# Fitting a helical minibinder to a phosphotransferase surface

A binding site that mixes nonpolar and charged side chains poses a double problem: the binder must cover the greasy groups without leaving nearby charges stripped of water and unpaired. The site considered here, on a phosphotransferase from Cohnella cholangitidis, was mostly helical and held leucine, isoleucine, methionine and phenylalanine alongside acidic and basic residues. All structures and binding outcomes below were computed, not measured.

Target sequence: MDSAHPLCTADRVKSFCTAPPAEFIEVAEELRSIGGAIQGFRALLDTFRTLPHQLIHGDINHSNSLVSGADSNRLAAILDFEFCTWDLRVMEIAVMISGFLNGNDVMAKIELFLRGAGEQLSLDRAEIEAIPSLVRLRNLDVFLHFLGRYWDGVDDLSVLLEQTRSVHEGLSELKRVEERLSELSFRYLMP

Starting binder, 82 residues: SSLEELMEEYEELEENLMGIMEKLMEKMDEYIEVDRNSDGGDEDDKKELEELMVMIMALEFRIMMVQYRMHDVMMQIMEALQ

The binder met the target through its second helix. Its V54, M57, A58 and F61 lay against a nonpolar patch around target F113, while K47, E50 and R62 formed salt bridges with target D105, K109 and E119, respectively. Each round applied substitutions to the best design so far and was judged against it.

## Round 1: E50T+R62K

Both positions lay in helix 2. Binder E50 paired with target K109, close to the like charge of target D105, and binder R62 touched target A117 and paired with E119.

The variant was far less likely to bind, by the model, and was dropped. No reliable pose emerged, so its contacts could not be read. Threonine cannot form a salt bridge and lysine offers fewer hydrogen bonds than arginine, but either change could have been responsible.

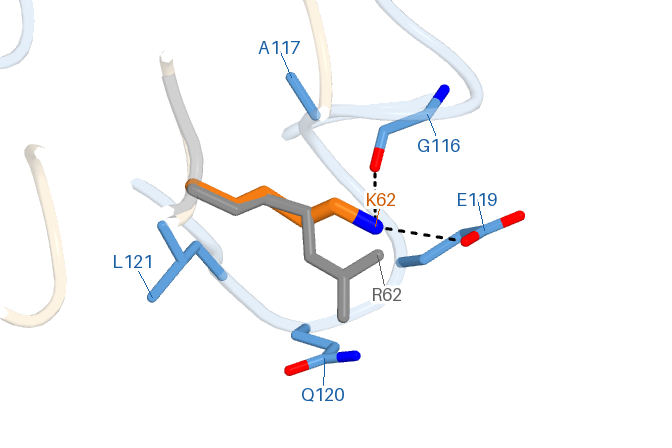
R62K near target G116, A117, E119, Q120 and L121, with the old side chain in gray, the new one in orange and target residues in blue. Throughout, dashed lines are the polar contacts of just the one model drawn; some don't hold up in repeat predictions, and the text doesn't count them.

## Round 2: E8Q+V34Y

Binder E8 and V34, both in helix 1, had no steady contact with the target.

Predicted affinity increased, and both substitutions were carried forward. Neither new side chain reached the target. Elsewhere, binder M65 gained contact with target E92, and binder K47 lost its salt bridge to target D105. These contacts did not clearly explain the gain.

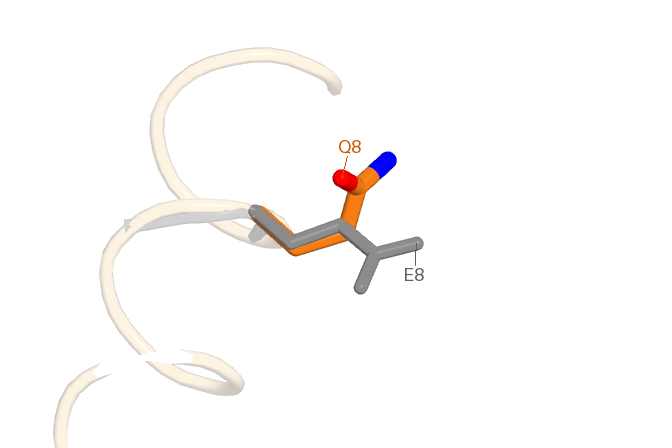
E8Q, with the old binder laid onto the new pose and no target residue near enough to draw.

## Round 3: E51Y+M57Y+F61V

These positions ran along helix 2. Binder E51 rested on target L112, M57 on target M96, F100 and F113, and F61 on target E92, I93, M96, F113, A117 and L121.

The predicted effect was negative, and the variant was set aside. The pose shifted: binder Y51 had no steady partner, Y57 moved to target G116 and E119, and V61 only grazed target Q120. Valine was plausibly too small to replace the ring, although the tyrosines may also have displaced the helix.

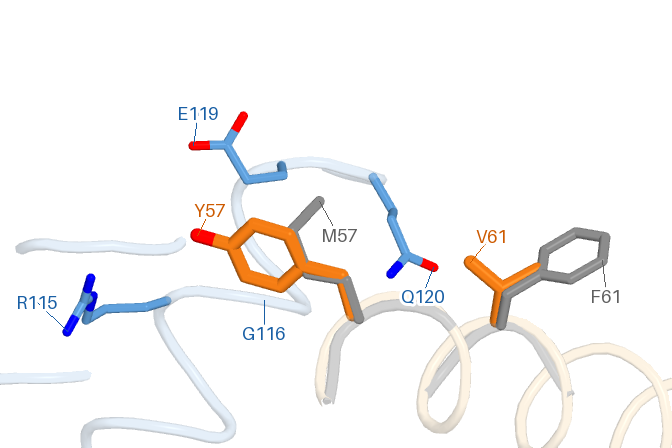
F61V and M57Y near target R115, G116, E119 and Q120, with the old binder laid onto the new pose.

## Round 4: E51K+R62Y

Binder E51 touched target L112. Binder R62 lay against target A117 and E119, making both a salt bridge and a backbone hydrogen bond to the latter.

Predicted affinity was essentially unchanged, so the pair was not kept. The binder took a different pose, in which neither new residue held a steady contact. The tie therefore said little about what these positions tolerated in the original arrangement.

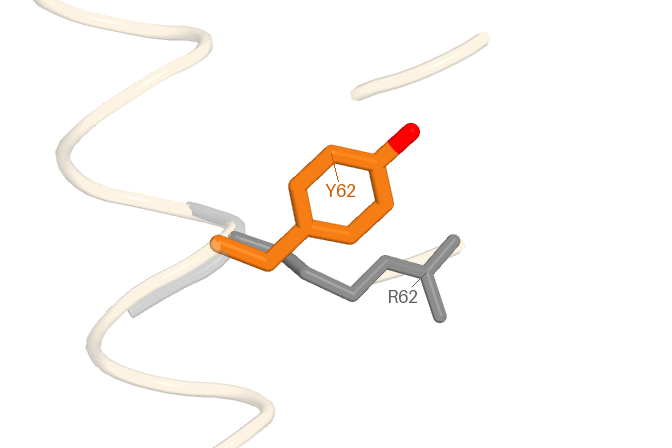
R62Y, with the old binder laid onto the new pose and no target residue close enough to show.

## Round 5: E51A+F61Y+R62K

This round replaced binder E51, beside target L112; F61, on the patch around target I93 and F113; and R62, the partner of target E119.

The variant was predicted to bind far more weakly and was discarded. In a shifted pose, binder A51 scarcely reached target L112, and Y61 lost target A117 and L121. Binder K62 kept the salt bridge but not the backbone hydrogen bond. Placing a hydroxyl among nonpolar groups may have been costly, though lysine at 62 had also featured in the loss in round 1.

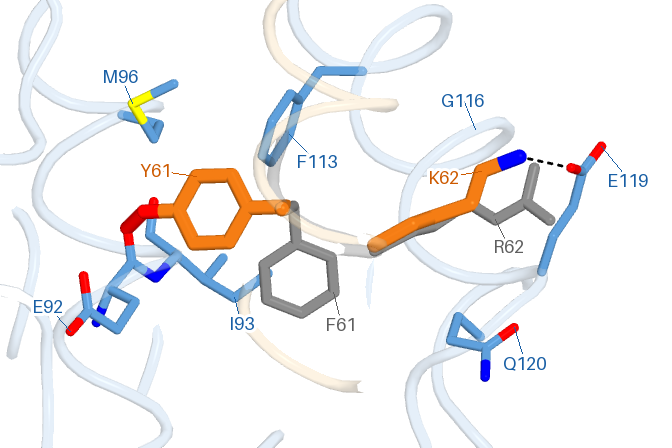
F61Y and R62K near target E92, I93, M96, F113 and E119, with the old binder laid onto the new pose.

## Round 6: K23R+E50D+R62Q

Binder K23, in helix 1, had no steady partner. Binder E50 paired with target K109 near the acidic D105, and binder R62 paired with target E119.

Predicted affinity was far higher, and all three substitutions were carried forward. Binder R23 now supplied the salt bridge to target E119, while Q62 hydrogen-bonded to that residue and to the backbone of target G116. Binder N16 and I20 also reached target Q120. The shorter binder D50 kept target K109 without crowding D105, which again paired with binder K47.

Some packing on target M96 and F113 was lost. Recruiting helix 1 and easing charge repulsion probably outweighed this, although no single substitution could be credited.

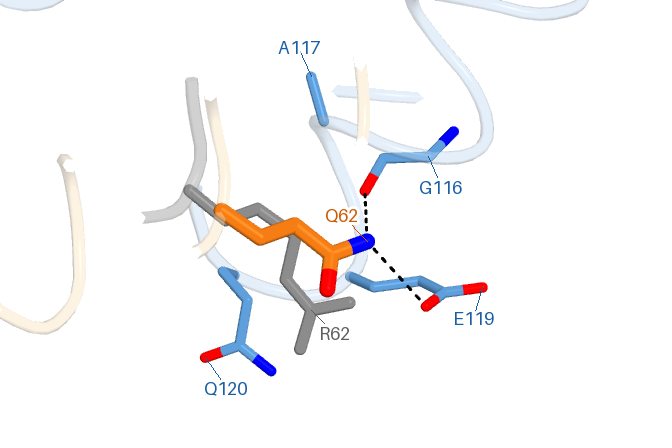
R62Q beside target G116, A117, E119 and Q120.

## Round 7: E51M+F61I

Binder E51 touched target L112, and binder F61 covered target E92, I93, F113, A117 and L121.

Predicted affinity held level, and the pair was not adopted. Binder M51 spread across target D105, K109 and L112, while I61 kept most of the ring's partners, exchanging target L121 for M96. A sizeable aliphatic residue thus seemed acceptable at 61, at least alongside M51.

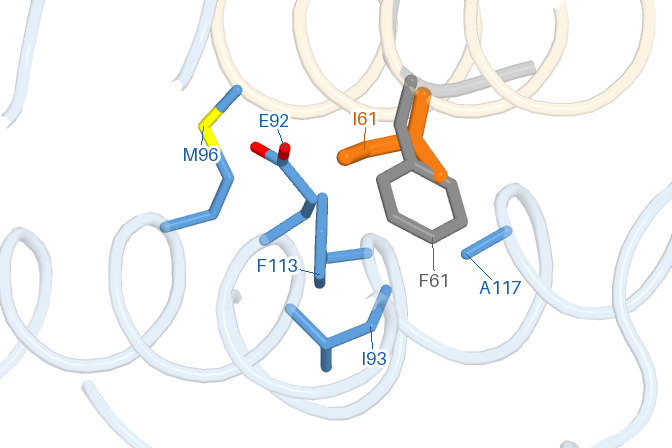
F61I among target E92, I93, M96, F113 and A117, with the old binder laid onto the new pose.

## Round 8: I20V+D50E

Binder I20, in helix 1, leaned on target Q120, and binder D50 formed a salt bridge with target K109.

The predicted effect was neutral, and the best design so far stood. Binder V20 barely reached target Q120. Binder E50 kept its salt bridge but again approached target D105, which lost its pairing with binder K47. These peripheral details apparently mattered little.

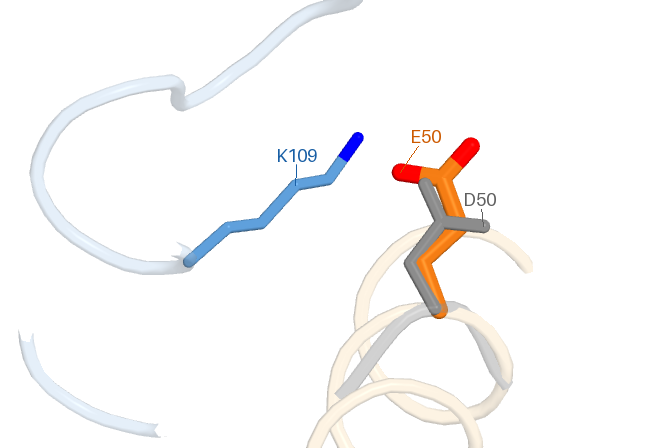
D50E beside target K109.

## Round 9: I20M+V54W

Binder I20 contacted target Q120, while binder V54 sat among target F100, K109, L112 and F113.

Predicted affinity decreased, and the variant was dropped. The binder adopted another pose, with neither new residue in steady contact. Tryptophan was probably too large for the space valine had filled, though the effect of M20 was not isolated.

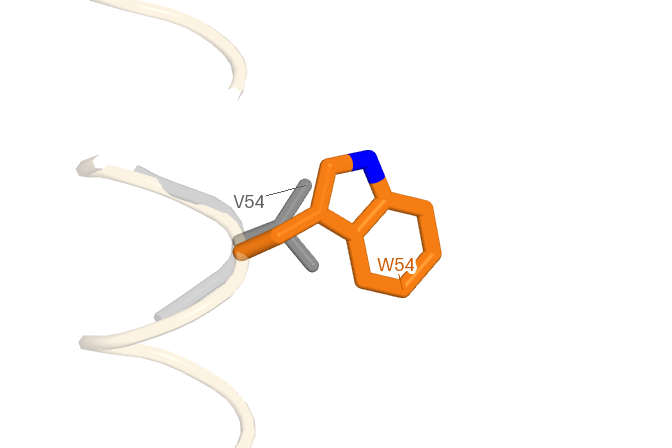
V54W, with the old binder laid onto the new pose and no target residue within drawing range.

## Round 10: K47E+M55W

In helix 2, binder K47 paired with target D105, and M55 lay on target L112.

This variant was much less likely to bind, by the model, and was not kept. Binder E47 put a negative charge beside target D105. Binder W55 still touched target L112, but binder E51 no longer did. Repulsion, added bulk or both could have accounted for the loss.

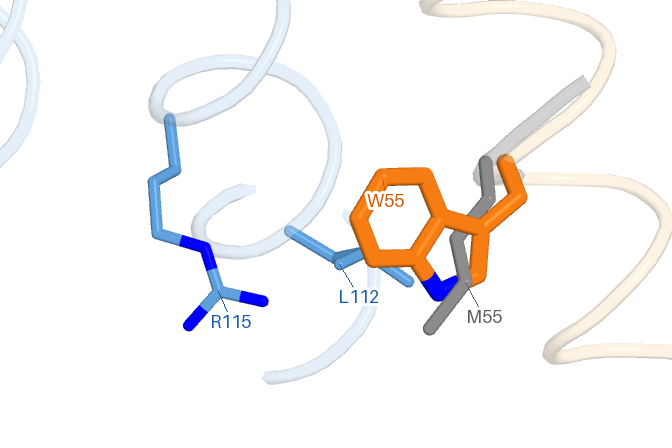
M55W near target L112 and R115.

## Round 11: A58F+Q62S+V66R

Binder A58 fitted against target F113 and G116. Further along helix 2, Q62 hydrogen-bonded to target G116 and E119, and V66 touched target Q120.

Predicted affinity fell sharply, and the substitutions were discarded. The pose changed, leaving none of the new residues with a steady partner. Alanine opposite glycine lets helices approach closely, so phenylalanine may have forced them apart. Serine may also have been too short to replace the glutamine's hydrogen bonds.

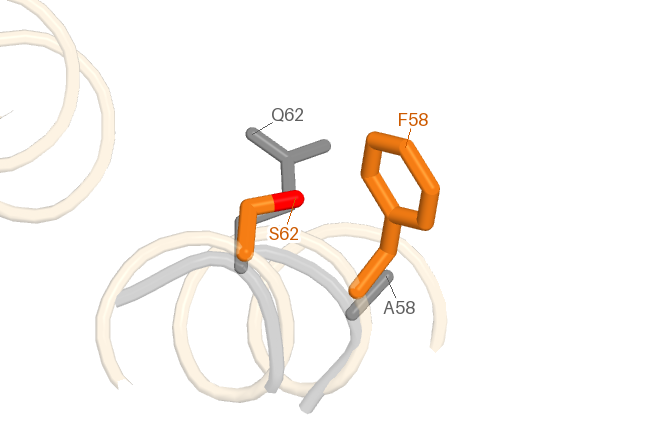
Q62S and A58F, with the old binder laid onto the new pose and no target residue near enough to appear.

## Round 12: D50E+V54T

Binder D50 paired with target K109, and binder V54 nestled among target F100, K109, L112 and F113.

The predicted effect was strongly negative, so the pair was dropped. Binder T54 lost target F100, and the contacts of binder K47 with target D105 and binder E51 with target L112 disappeared. Since D50E had been tolerated in round 8, suspicion fell on threonine, which resembles valine in shape but brings a hydroxyl into a nonpolar setting.

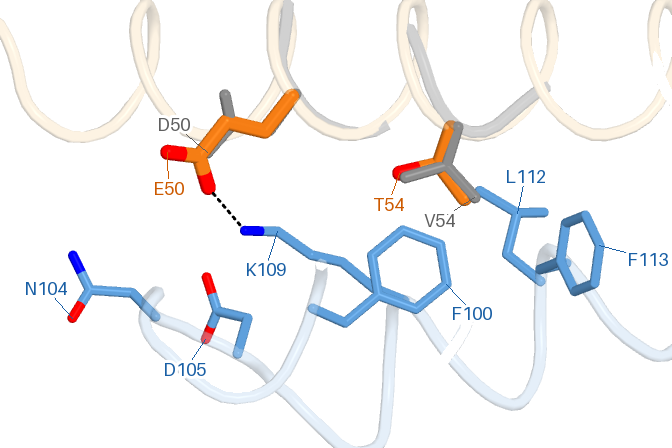
V54T and D50E near target F100, D105, K109, L112 and F113.

## Round 13: L13E+E48R

Neither binder L13, in helix 1, nor E48, in helix 2, touched the target steadily.

The variant was predicted to bind more tightly and became the best design so far. The new residues stayed out of contact, but binder R69 gained hydrogen bonds to target Q120, including its backbone. A subtle change in helix placement might have allowed this, but the link was not established.

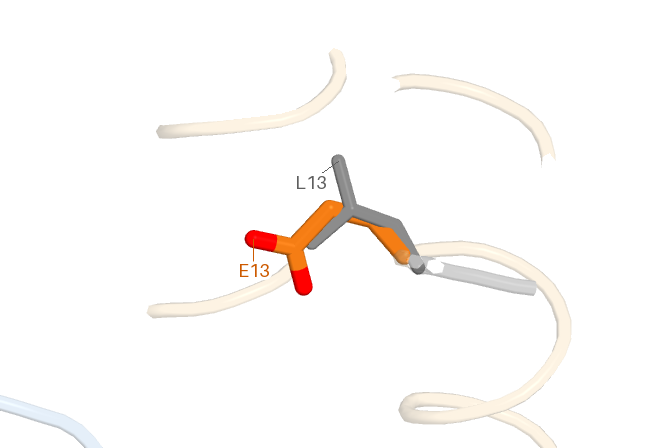
L13E, with no target residue close enough to draw.

## Round 14: M28Q+K46Q+D50E

Binder M28, in helix 1, and K46, in helix 2, lacked steady target contacts. Binder D50 paired with target K109.

Predicted affinity stayed about the same, and nothing was carried forward. Neither glutamine engaged the target, and binder E50 preserved the salt bridge despite lying near target D105. Either acid therefore seemed adequate at 50.

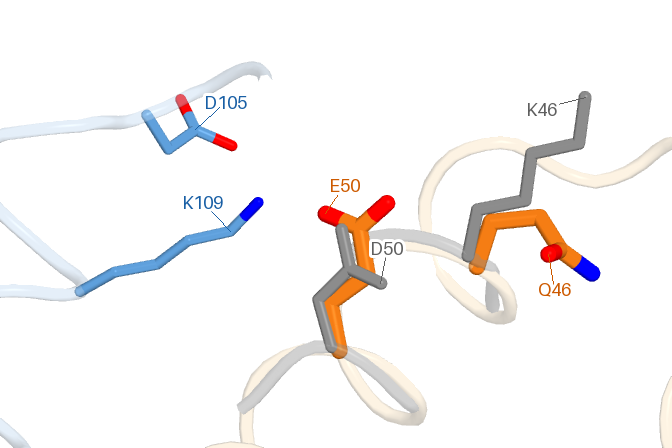
D50E and K46Q near target D105 and K109.

## Round 15: N16I+K47R+Y68F

Binder N16 hydrogen-bonded to target Q120, K47 by now only brushed target D105, and Y68 rested on target R89.

The variant was about as likely to bind, by the model, and was not adopted. Binder I16 gave up the hydrogen bond, R47 formed a salt bridge with target D105, and F68 touched target L88 as well as R89. Small gains and losses may have cancelled.

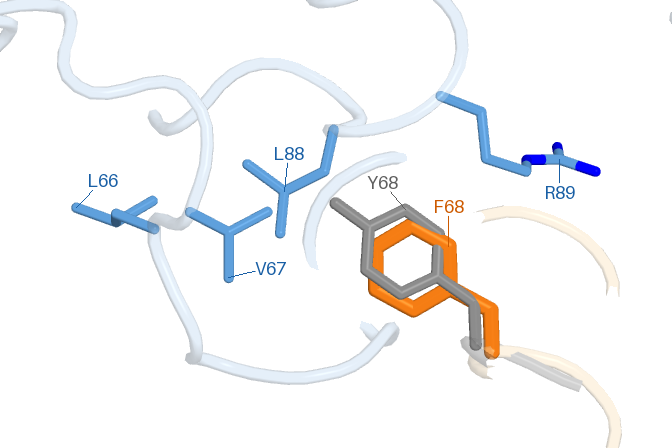
Y68F near target L66, V67, L88 and R89.

## Round 16: F61V+R69E

Binder F61 covered target E92, I93, F113, A117 and L121, while binder R69 hydrogen-bonded to target Q120.

Predicted affinity was much lower, and the pair was discarded. The pose shifted, binder V61 touched only target M96 and F113, and binder E69 had no steady partner. As in round 3, valine probably underfilled the site, but the lost hydrogen bonds could also have contributed.

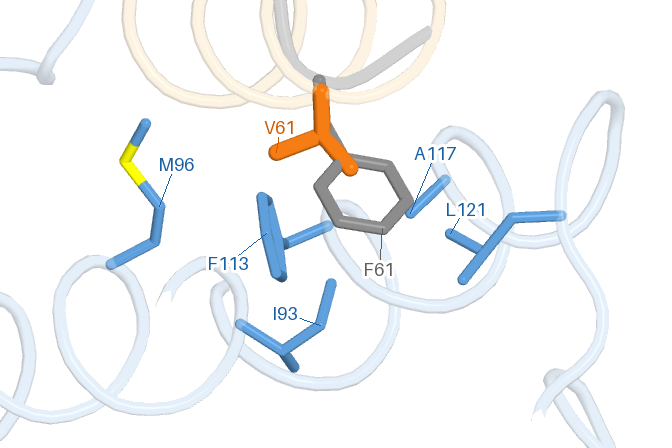
F61V near target I93, M96, F113, A117 and L121, with the old binder laid onto the new pose.

## What the target wants from a binder

The best design overall came from round 13 and carried E8Q+L13E+K23R+V34Y+E48R+E50D+R62Q. It was predicted to bind far more tightly than the starting binder, with a confidently modelled interface.

Final binder: SSLEELMQEYEEEEENLMGIMERLMEKMDEYIEYDRNSDGGDEDDKKRLDELMVMIMALEFQIMMVQYRMHDVMMQIMEALQ

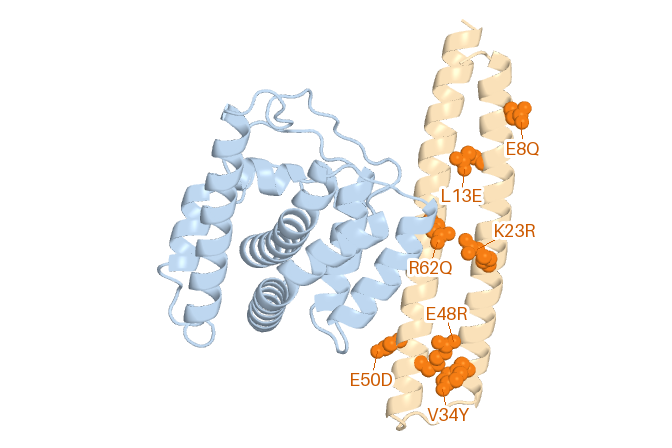
The whole final complex, with the target in pale blue, the binder in pale orange and side chains that differ from the start as orange spheres.

Because substitutions came in groups, the preferences of single positions remained inferences. At the center, the predictions favored a closely fitted nonpolar stripe on binder helix 2: valine at 54 against target F100, L112 and F113, alanine at 58 opposite target G116, and phenylalanine, or possibly isoleucine, at 61 against target I93, F113 and A117. Binder M55, M57 and M65 extended this packing.

Around it, the predictions favored complementary polar groups: an acid at binder position 50 for target K109, arginine at 23 together with glutamine at 62 for target E119, and arginine at 69 for target Q120. The features to avoid, each seen in variants with lower predicted affinity, were large aromatics at binder positions 54, 55 or 58, hydroxyls at 54 or 61, valine at 61, lysine at 62, and acids at 47 or 69.